# Mutating a nanobody at a helical face of ZapA

The nanobody covered a mostly helical surface of an archaeal cell division protein, ZapA. One side of this site came from the target's N-terminal helix and the other from a helical stretch nearer its C-terminus, together offering hydrophobic side chains among charged and polar ones.

Target sequence: MEIQIKMVSAASEVFNYKKKNPIAIHEEIFQHVSDHIKEQRIRDGHIKLAMIAAAGKAFEIANKNPDLSEKEQLKQFVDHIPEILASIEED

Starting nanobody: QVQLQESGGGLVQAGGSLRLSCAASGQTSSILVIGWFRQAPGKEREFVALIIWVSDVTYYADSVQGRFTISRDNAETTVYLQMNSLKPEDTAVYYCAAEPRSDNPSGSNHIYWGQGTQVTVSS

Predicted structure:
């Protein structure tokens, strides 16, 4: 049940990638996160889905507010964790 | 590469307080985030709180929000969980866990876990 930690890891990857590649497009971001998931050998589908959703939210935050500090980006991201988890819930 | 040791668990009456410590050693400069998890008998391990190492941003499970505070000592690699207004439902073995930064080369399980510390809250 380490899903929240893995979501933070995925979001951090996006924020760092965007900082180094300010003009990165959606496809580049998700390819980077997909590679990160493979490198960590994540097998659990629920965790993978949460990491992908976290990446999408992080990308959205970075694009909407390009002047946010790292602390502010992460703060906005963690505030969204409950809604992301609710959106990927399975029966 | 990272070793974690929890301490501070024990027996406390409902309404009481405890402070848990998670001491990290080894390659601690690689830590991205430290979290606390807990497991009650017959239940799955559940998330309690996390702190992001470089920013001190925190996040809490709904069940502990407002009662628990995660923090760290800037001079040492120790993370604390201050637990106030304890309830019998908080009874569990508490674990700390560390996620290193993504440049770690190892296999699918990059999270380092402590051995756990028992917290028992009696009514």
């Amino acid at each position: 049940m380490e899903i929240q930690i893995k979501m933070v890891s995925a979001a951090s990857e996006v924020f760092n990638y965007k900082k180094k590649n300010p003009i990165a497009i959606h496809e580049e971001i998700f390819q980077h996160v997909s590679d990160h998931i493979k490198e960590q050998r994540i097998r659990d589908g629920h965790i993978k889905l949460a990491m992908i959703a976290a990446a999408g939210k992080a990308f959205e935050i970075a694009n909407k507010n390009p002047d946010l500090s790292e602390k502010e980006q992460l703060k906005q991201f963690v505030d969204h964790i409950p809604e992301i988890l609710a959106s990927i819930e399975e029966d | 590469q990272v070793q974690l040791q929890e301490s501070g668990g024990g027996l406390v009456q409902a309404g009481g307080s405890l402070r848990l410590s998670c001491a990290a050693s080894g390659q601690t400069s690689s830590i991205l985030v430290i979290g606390w998890f807990r497991q009650a008998p017959g239940k799955e391990r559940e998330f309690v709180a996390l702190i992001i190492w470089v920013s001190d941003v925190t996040y809490y499970a709904d069940s502990v929000q407002g009662r628990f505070t995660i923090s760290r000592d800037n001079a040492e690699t120790t993370v604390y969980l201050q637990m106030n207004s304890l309830k019998p439902e908080d009874t569990a073995v508490y674990y700390c866990a560390a996620e290193p930064r993504s440049d770690n080369p190892s296999g699918s399980n990059h999270i380092y876990w402590g051995q756990g510390t028992q917290v028992t809250v009696s009514s």

All structures and changes in binding described here were computed rather than measured, and may be mistaken. Residues are numbered sequentially along each chain, without an antibody numbering scheme. Every mutation was in the nanobody, and each trial was built on and compared with the working design, the best one up to that point.

## Trial 1: Tyr59Trp and Gly107Gln

Tyr59, in CDR2, lay against the target's Val78, Ile81 and Pro82, while Gly107, in CDR3, grazed its Glu39 and Arg41. Predicted affinity fell sharply, and the variant could not be placed reliably. Both replacements added bulk, so either might have crowded the interface.

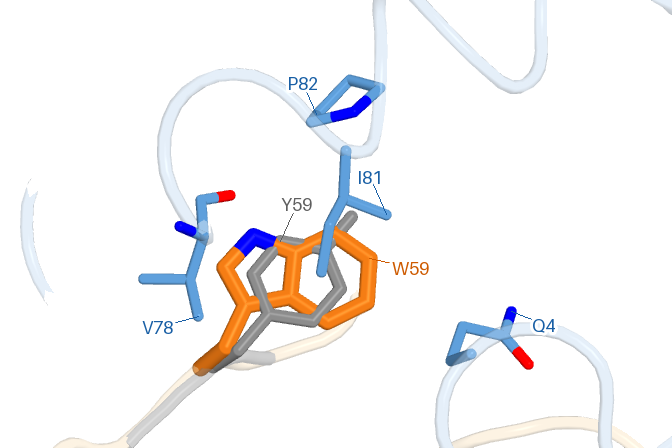
Tyr59Trp beside target Gln4, Val78, Ile81 and Pro82, with the old side chain gray, the new one orange and target residues blue. Only one of the repeated predictions is pictured each time, with dashes for its possible hydrogen bonds; only those that persist from model to model count as bonds in the text.

## Trial 2: Tyr59Asp, Glu99Asp and Ser108Gly

Besides Tyr59, this trial changed Glu99, which formed a salt bridge with target Lys6, hydrogen-bonded to Gln40 and touched Ile5 and Ser9. Ser108 only brushed target Arg41. A large fall in predicted affinity followed, with no dependable binding geometry. Putting a charge against Tyr59's hydrophobic patch was one plausible cause.

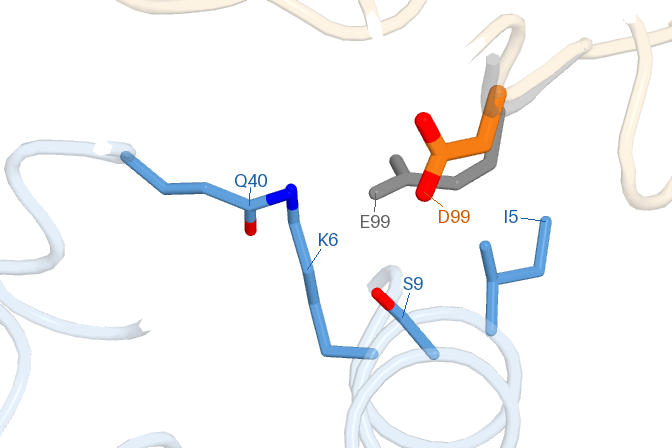
Glu99Asp laid onto the earlier design's pose, with target Ile5, Lys6, Ser9 and Gln40.

## Trial 3: Ser55His and Ile111Leu

Ser55, in CDR2, touched target Lys71, and Ile111, in CDR3, met target Glu2 and Lys6. Predicted affinity rose, and both mutations entered the working design. His55 hydrogen-bonded to Glu70 and contacted Lys71 and Leu74, while Leu111 exchanged Lys6 for Ile5. The imidazole's longer reach may have helped, although the two mutations were not separated.

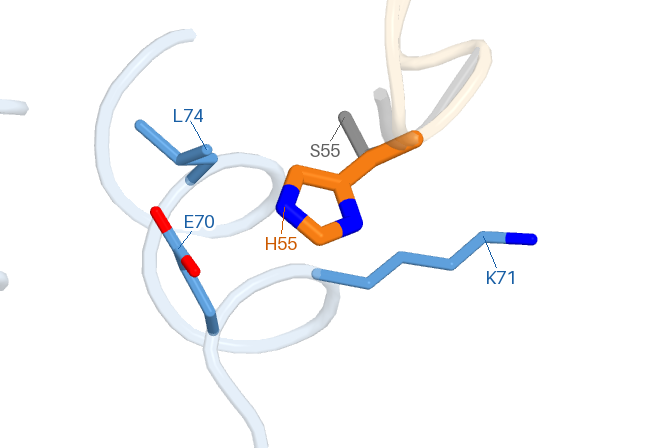
Ser55His with target Glu70, Lys71 and Leu74.

## Trial 4: Ile52Gln, Val57Pro and Tyr59Ser

These CDR2 residues formed a hydrophobic row: Ile52 against target Val8 and Leu74, Val57 against Leu74, Lys75 and Val78, and Tyr59 on its patch. Predicted affinity fell steeply, leaving the complex uncertain. Two polar replacements probably weakened the row, and proline may have distorted its backbone.

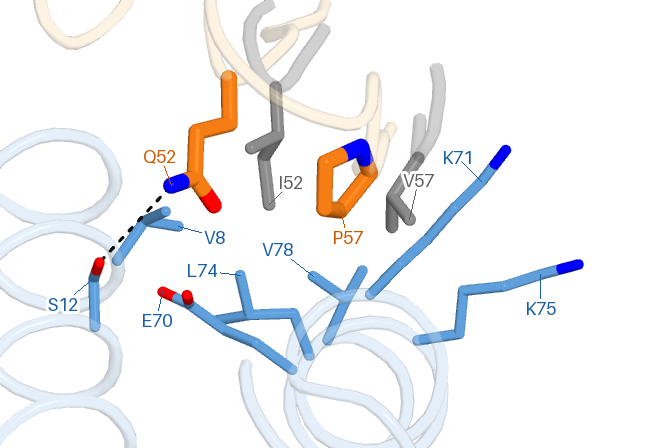
Val57Pro and Ile52Gln near target Val8, Leu74, Lys75 and Val78.

## Trial 5: Ile52Tyr, Tyr59Trp and Leu111Glu

Ile52 and Tyr59 held the same hydrophobic contacts, and Leu111 rested against target Glu2 and Ile5. The variant fell far below the working design in predicted affinity. Both new aromatics kept their predecessors' partners, and Trp59 added target Gln4. Glu111 formed a salt bridge with Lys6 but sat near the negatively charged Glu2. Repulsion there, or a poorer fit of the large rings, could have outweighed the new contacts.

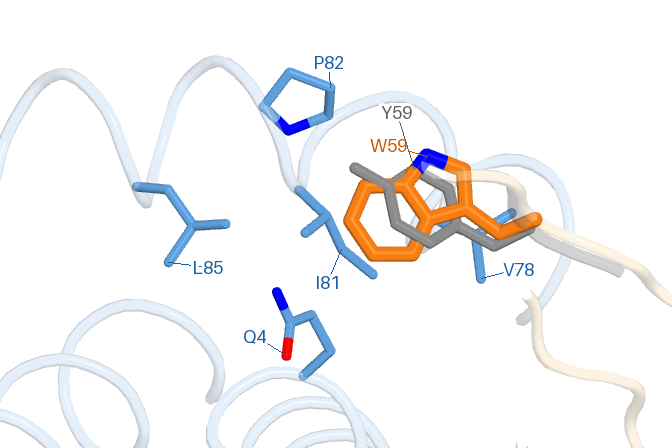
Tyr59Trp with target Gln4, Val78, Ile81, Pro82 and Leu85.

## Trial 6: Trp53Ile, Gly107Val and Leu111Ile

Trp53 had no lasting target contact, Gly107 now made a backbone hydrogen bond to target Arg41, and Leu111 touched Glu2 and Ile5. Predicted affinity rose, so all three mutations were carried forward. Ile111 reached Lys6 as well as Glu2 and Ile5, whereas neither Ile53 nor Val107 engaged the target steadily. With a hydrogen bond lost, the contacts did not clearly explain the gain.

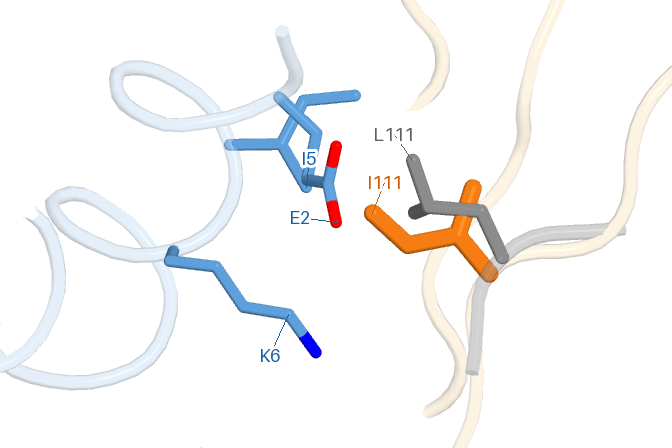
Leu111Ile with target Glu2, Ile5 and Lys6.

## Trial 7: His55Ser, Glu99Asp and Asn109Pro

His55 hydrogen-bonded to target Glu70 and touched Lys71. Glu99 engaged target Ile5, Lys6 and Gln40, while Asn109 lay against Gln40 and hydrogen-bonded to the backbone of Glu39. Here predicted affinity fell. Ser55 retained only Lys71, Asp99 kept Ile5 and the salt bridge but lost Gln40, and Pro109 hardly reached the target. Every position gave up a hydrogen bond, which probably contributed.

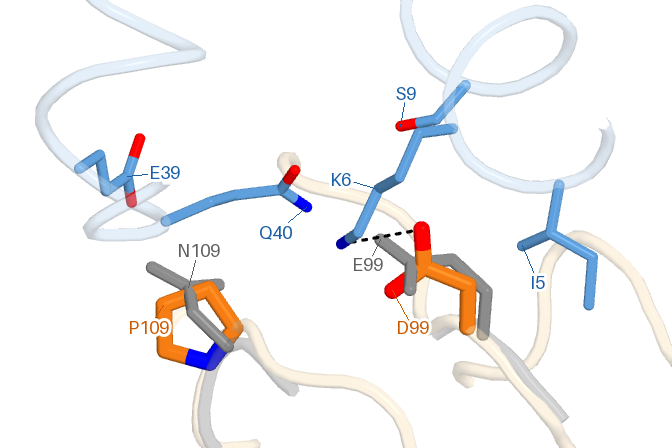
Glu99Asp and Asn109Pro with target Ile5, Lys6, Ser9, Glu39 and Gln40.

## Trial 8: Val33Tyr and Ile111Phe

Val33, in CDR1, now only skimmed target Ile5 and Val8, and Ile111 contacted Glu2, Ile5 and Lys6. The fall in predicted affinity was large, and no trustworthy arrangement emerged. There may have been too little room for one or both rings against the target's N-terminal helix.

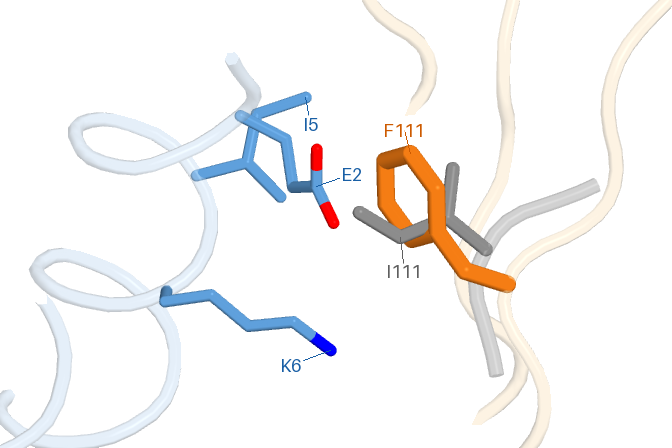
Ile111Phe with target Glu2, Ile5 and Lys6.

## Trial 9: Val33Thr, Val54Asp and Ile111Thr

Val33 lightly touched target Ile5 and Val8, Val54 had no steady partner, and Ile111 met Glu2, Ile5 and Lys6. Predicted affinity rose, making this the working design. Thr33 settled against Ile5, Thr111 hydrogen-bonded to Lys6, and Asp54 remained unengaged. The binder's Leu50 gained contact with Ile5, while Glu99 lost it and His55 lost its hydrogen bond to Glu70. Threonine's compact shape and hydroxyl may have suited this partly polar surface, but no mutation could be credited alone.

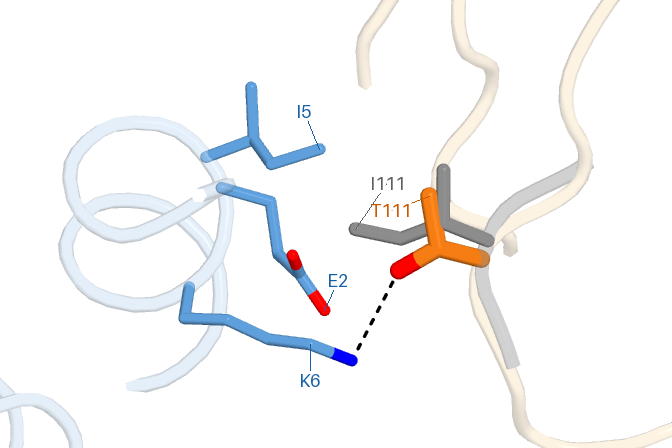
Ile111Thr with target Glu2, Ile5 and Lys6.

## Trial 10: Leu32Gly, His55Lys and Tyr59Leu

Leu32 covered target Ser9 and Ser12, His55 met Glu70, Lys71 and Leu74, and Tyr59 spanned Val78, Ile81 and Pro82. Predicted affinity fell heavily. Gly32 made no steady contact, Lys55 lost Leu74, and Leu59 touched only Gln4 and Ile81. Reduced packing at all three positions was a likely cause, despite small contact gains in CDR3.

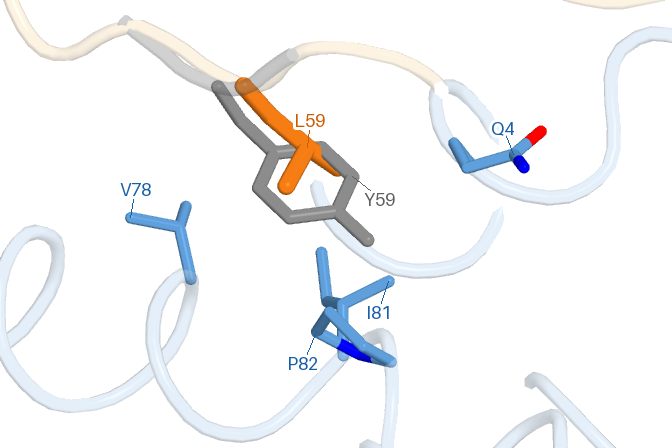
Tyr59Leu with target Gln4, Val78, Ile81 and Pro82.

## Trial 11: Leu32Gln, Leu50Gln and Tyr59Phe

Leu32 lay over target Ser9 and Ser12, Leu50 over Gln4, Ile5 and Val8, and Tyr59 over its usual patch. This combination brought a steep fall in predicted affinity and an unreliable model of the complex. Burying a polar amide at position 50 may have been costly, so the result said little about tyrosine's hydroxyl.

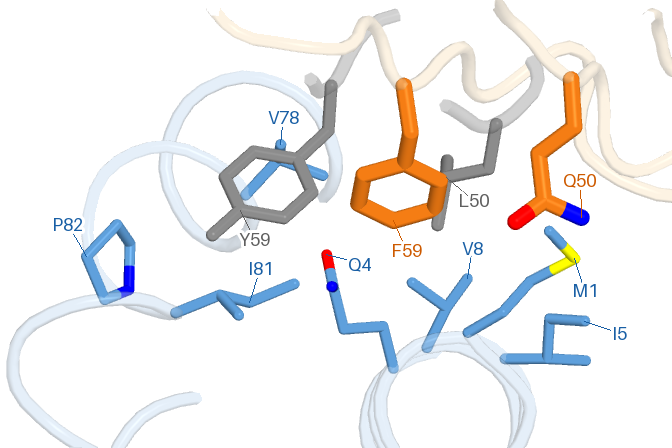
Tyr59Phe and Leu50Gln near target Gln4, Ile5, Val8, Val78, Ile81 and Pro82.

## Trial 12: Thr33Lys and Ser102His

Thr33 touched target Ile5, and Ser102 hydrogen-bonded to target Glu13. Predicted affinity fell a long way, with the binder's placement unresolved. A long, charged lysine probably suited Ile5 poorly, and histidine may not have fitted serine's space.

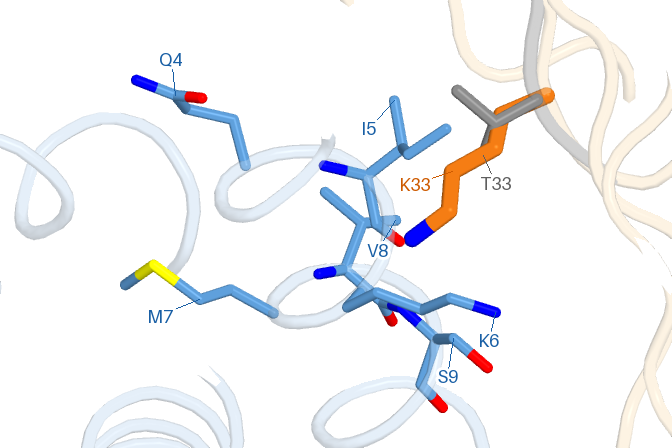
Thr33Lys laid onto the earlier design's pose, with target residues Gln4 through Ser9.

## Trial 13: Tyr59Asn, Glu99Asp and Ser102Ile

Tyr59 covered its hydrophobic patch, Glu99 paired with target Lys6, and Ser102 bonded to target Glu13. There was a large fall in predicted affinity, and no convincing pose. Isoleucine cannot supply serine's side-chain hydrogen bond, and asparagine offers little nonpolar surface. Aspartate had preserved the salt bridge in trial 7, making those two likelier suspects.

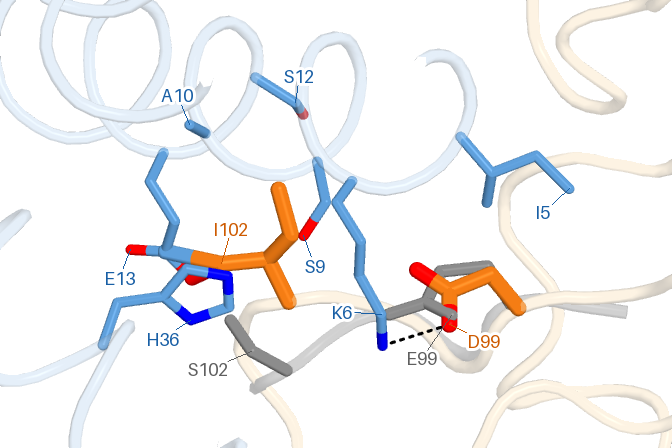
Ser102Ile and Glu99Asp near target Ile5, Lys6, Ser9, Ser12 and Glu13.

## Trial 14: Leu50Pro, Thr58Val and Tyr59Gly

Leu50 contacted target Gln4, Ile5 and Val8, Thr58 grazed Val78, and Tyr59 met Val78, Ile81 and Pro82. Predicted affinity fell markedly, and the variant had no well-defined position on the target. Proline and glycine removed much of the packing surface and may also have unsettled the strands flanking the CDR2 loop.

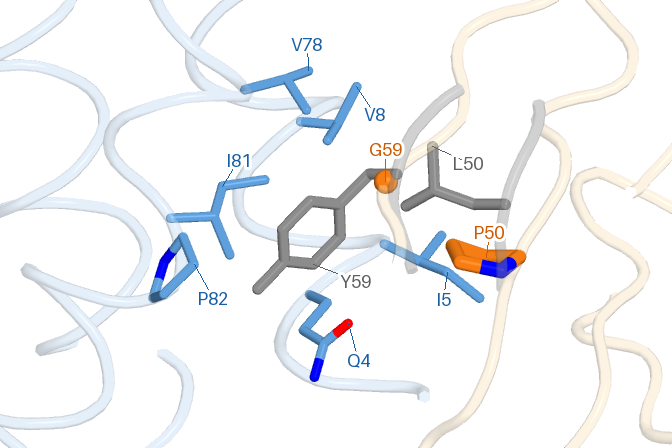
Tyr59Gly and Leu50Pro with target Gln4, Ile5, Val8, Val78, Ile81 and Pro82.

## Trial 15: Ile52Leu and Tyr59Leu

Ile52 bridged target Val8 and Leu74, while Tyr59 rested on Val78, Ile81 and Pro82. These substitutions produced a large fall in predicted affinity. Yet both leucines kept the old partners, Leu59 added Gln4, and the binder's Phe37 and Arg45 reached target Met1. The contacts did not explain the loss, though side-chain shape may have mattered.

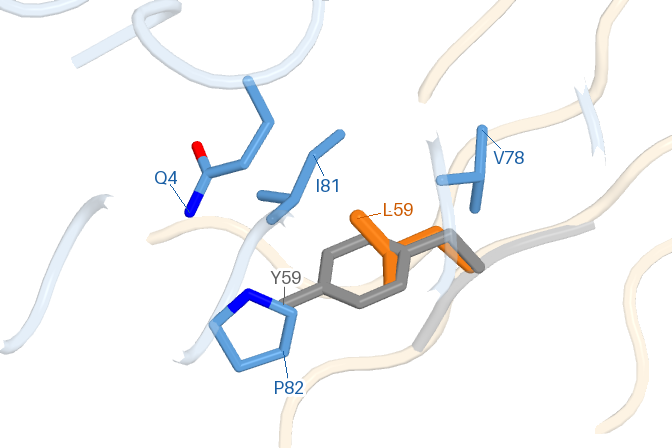
Tyr59Leu beside target Gln4, Val78, Ile81 and Pro82.

## Trial 16: Leu32Phe and Ile52Leu

Leu32 touched target Ser9 and Ser12, and Ile52 touched Val8 and Leu74. Predicted affinity fell. Phe32 traded Ser9 for Val8, Leu52 kept its partners, and the binder's Leu50 lost Val8, perhaps displaced by the new ring. Ile52Leu was shared with trial 15, so the steeper fall there suggested a cost from Tyr59Leu.

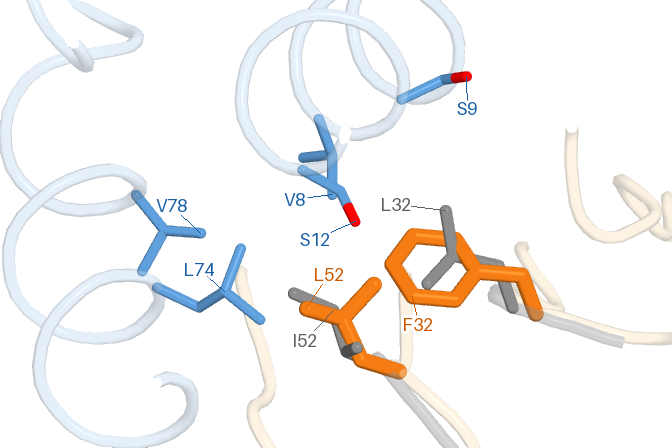
Leu32Phe and Ile52Leu with target Val8, Ser9, Ser12, Leu74 and Val78.

## The final design

The best design came from trial 9 and carried Val33Thr, Trp53Ile, Val54Asp, Ser55His, Gly107Val and Ile111Thr. Its predicted affinity was far above the starting nanobody's, and its interface was modelled with confidence.

Final nanobody: QVQLQESGGGLVQAGGSLRLSCAASGQTSSILTIGWFRQAPGKEREFVALIIIDHDVTYYADSVQGRFTISRDNAETTVYLQMNSLKPEDTAVYYCAAEPRSDNPSVSNHTYWGQGTQVTVSS

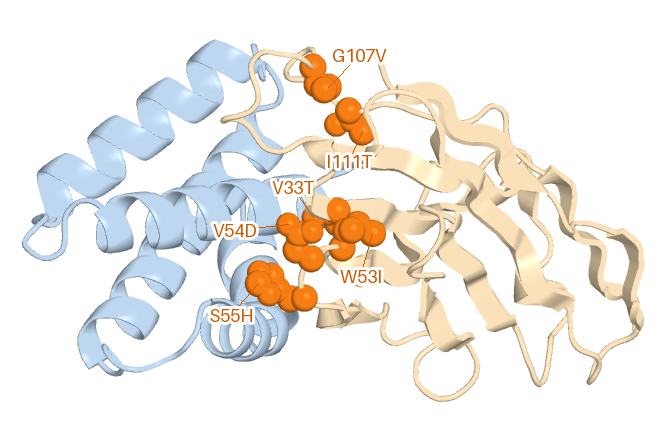
The final complex, with the target pale blue, the binder pale orange and side chains that differ from the start as orange spheres.

## What this target wants from a binder

The predictions favored a hydrophobic core of binder Leu50, Ile52, Val57 and Tyr59 across target Ile5, Val8, Leu74, Val78, Ile81 and Pro82. Leu32 covered target Ser9 and Ser12, and framework Phe37, Phe47 and Trp113 contacted the target's N-terminal end. Tyr59 appeared especially worth keeping: every variant replacing it fell sharply in predicted affinity, although it was never mutated alone.

Around that core, the predictions favored binder Glu99 paired with target Lys6, Ser102 bonded to Glu13, Asn109 beside Gln40, and His55 reaching Glu70, Lys71 and Leu74. Compact side chains suited binder positions 33 and 111, with threonine at both in the best design. Positions 53, 54 and 107 accepted changes without making steady contacts.

The computed results argued against polar residues, glycine or proline in the core, bulky side chains at 33, 102 or 111, and a negative charge near target Glu2. Since every trial combined mutations, these preferences remain inferences, and additional contacts alone did not ensure higher predicted affinity.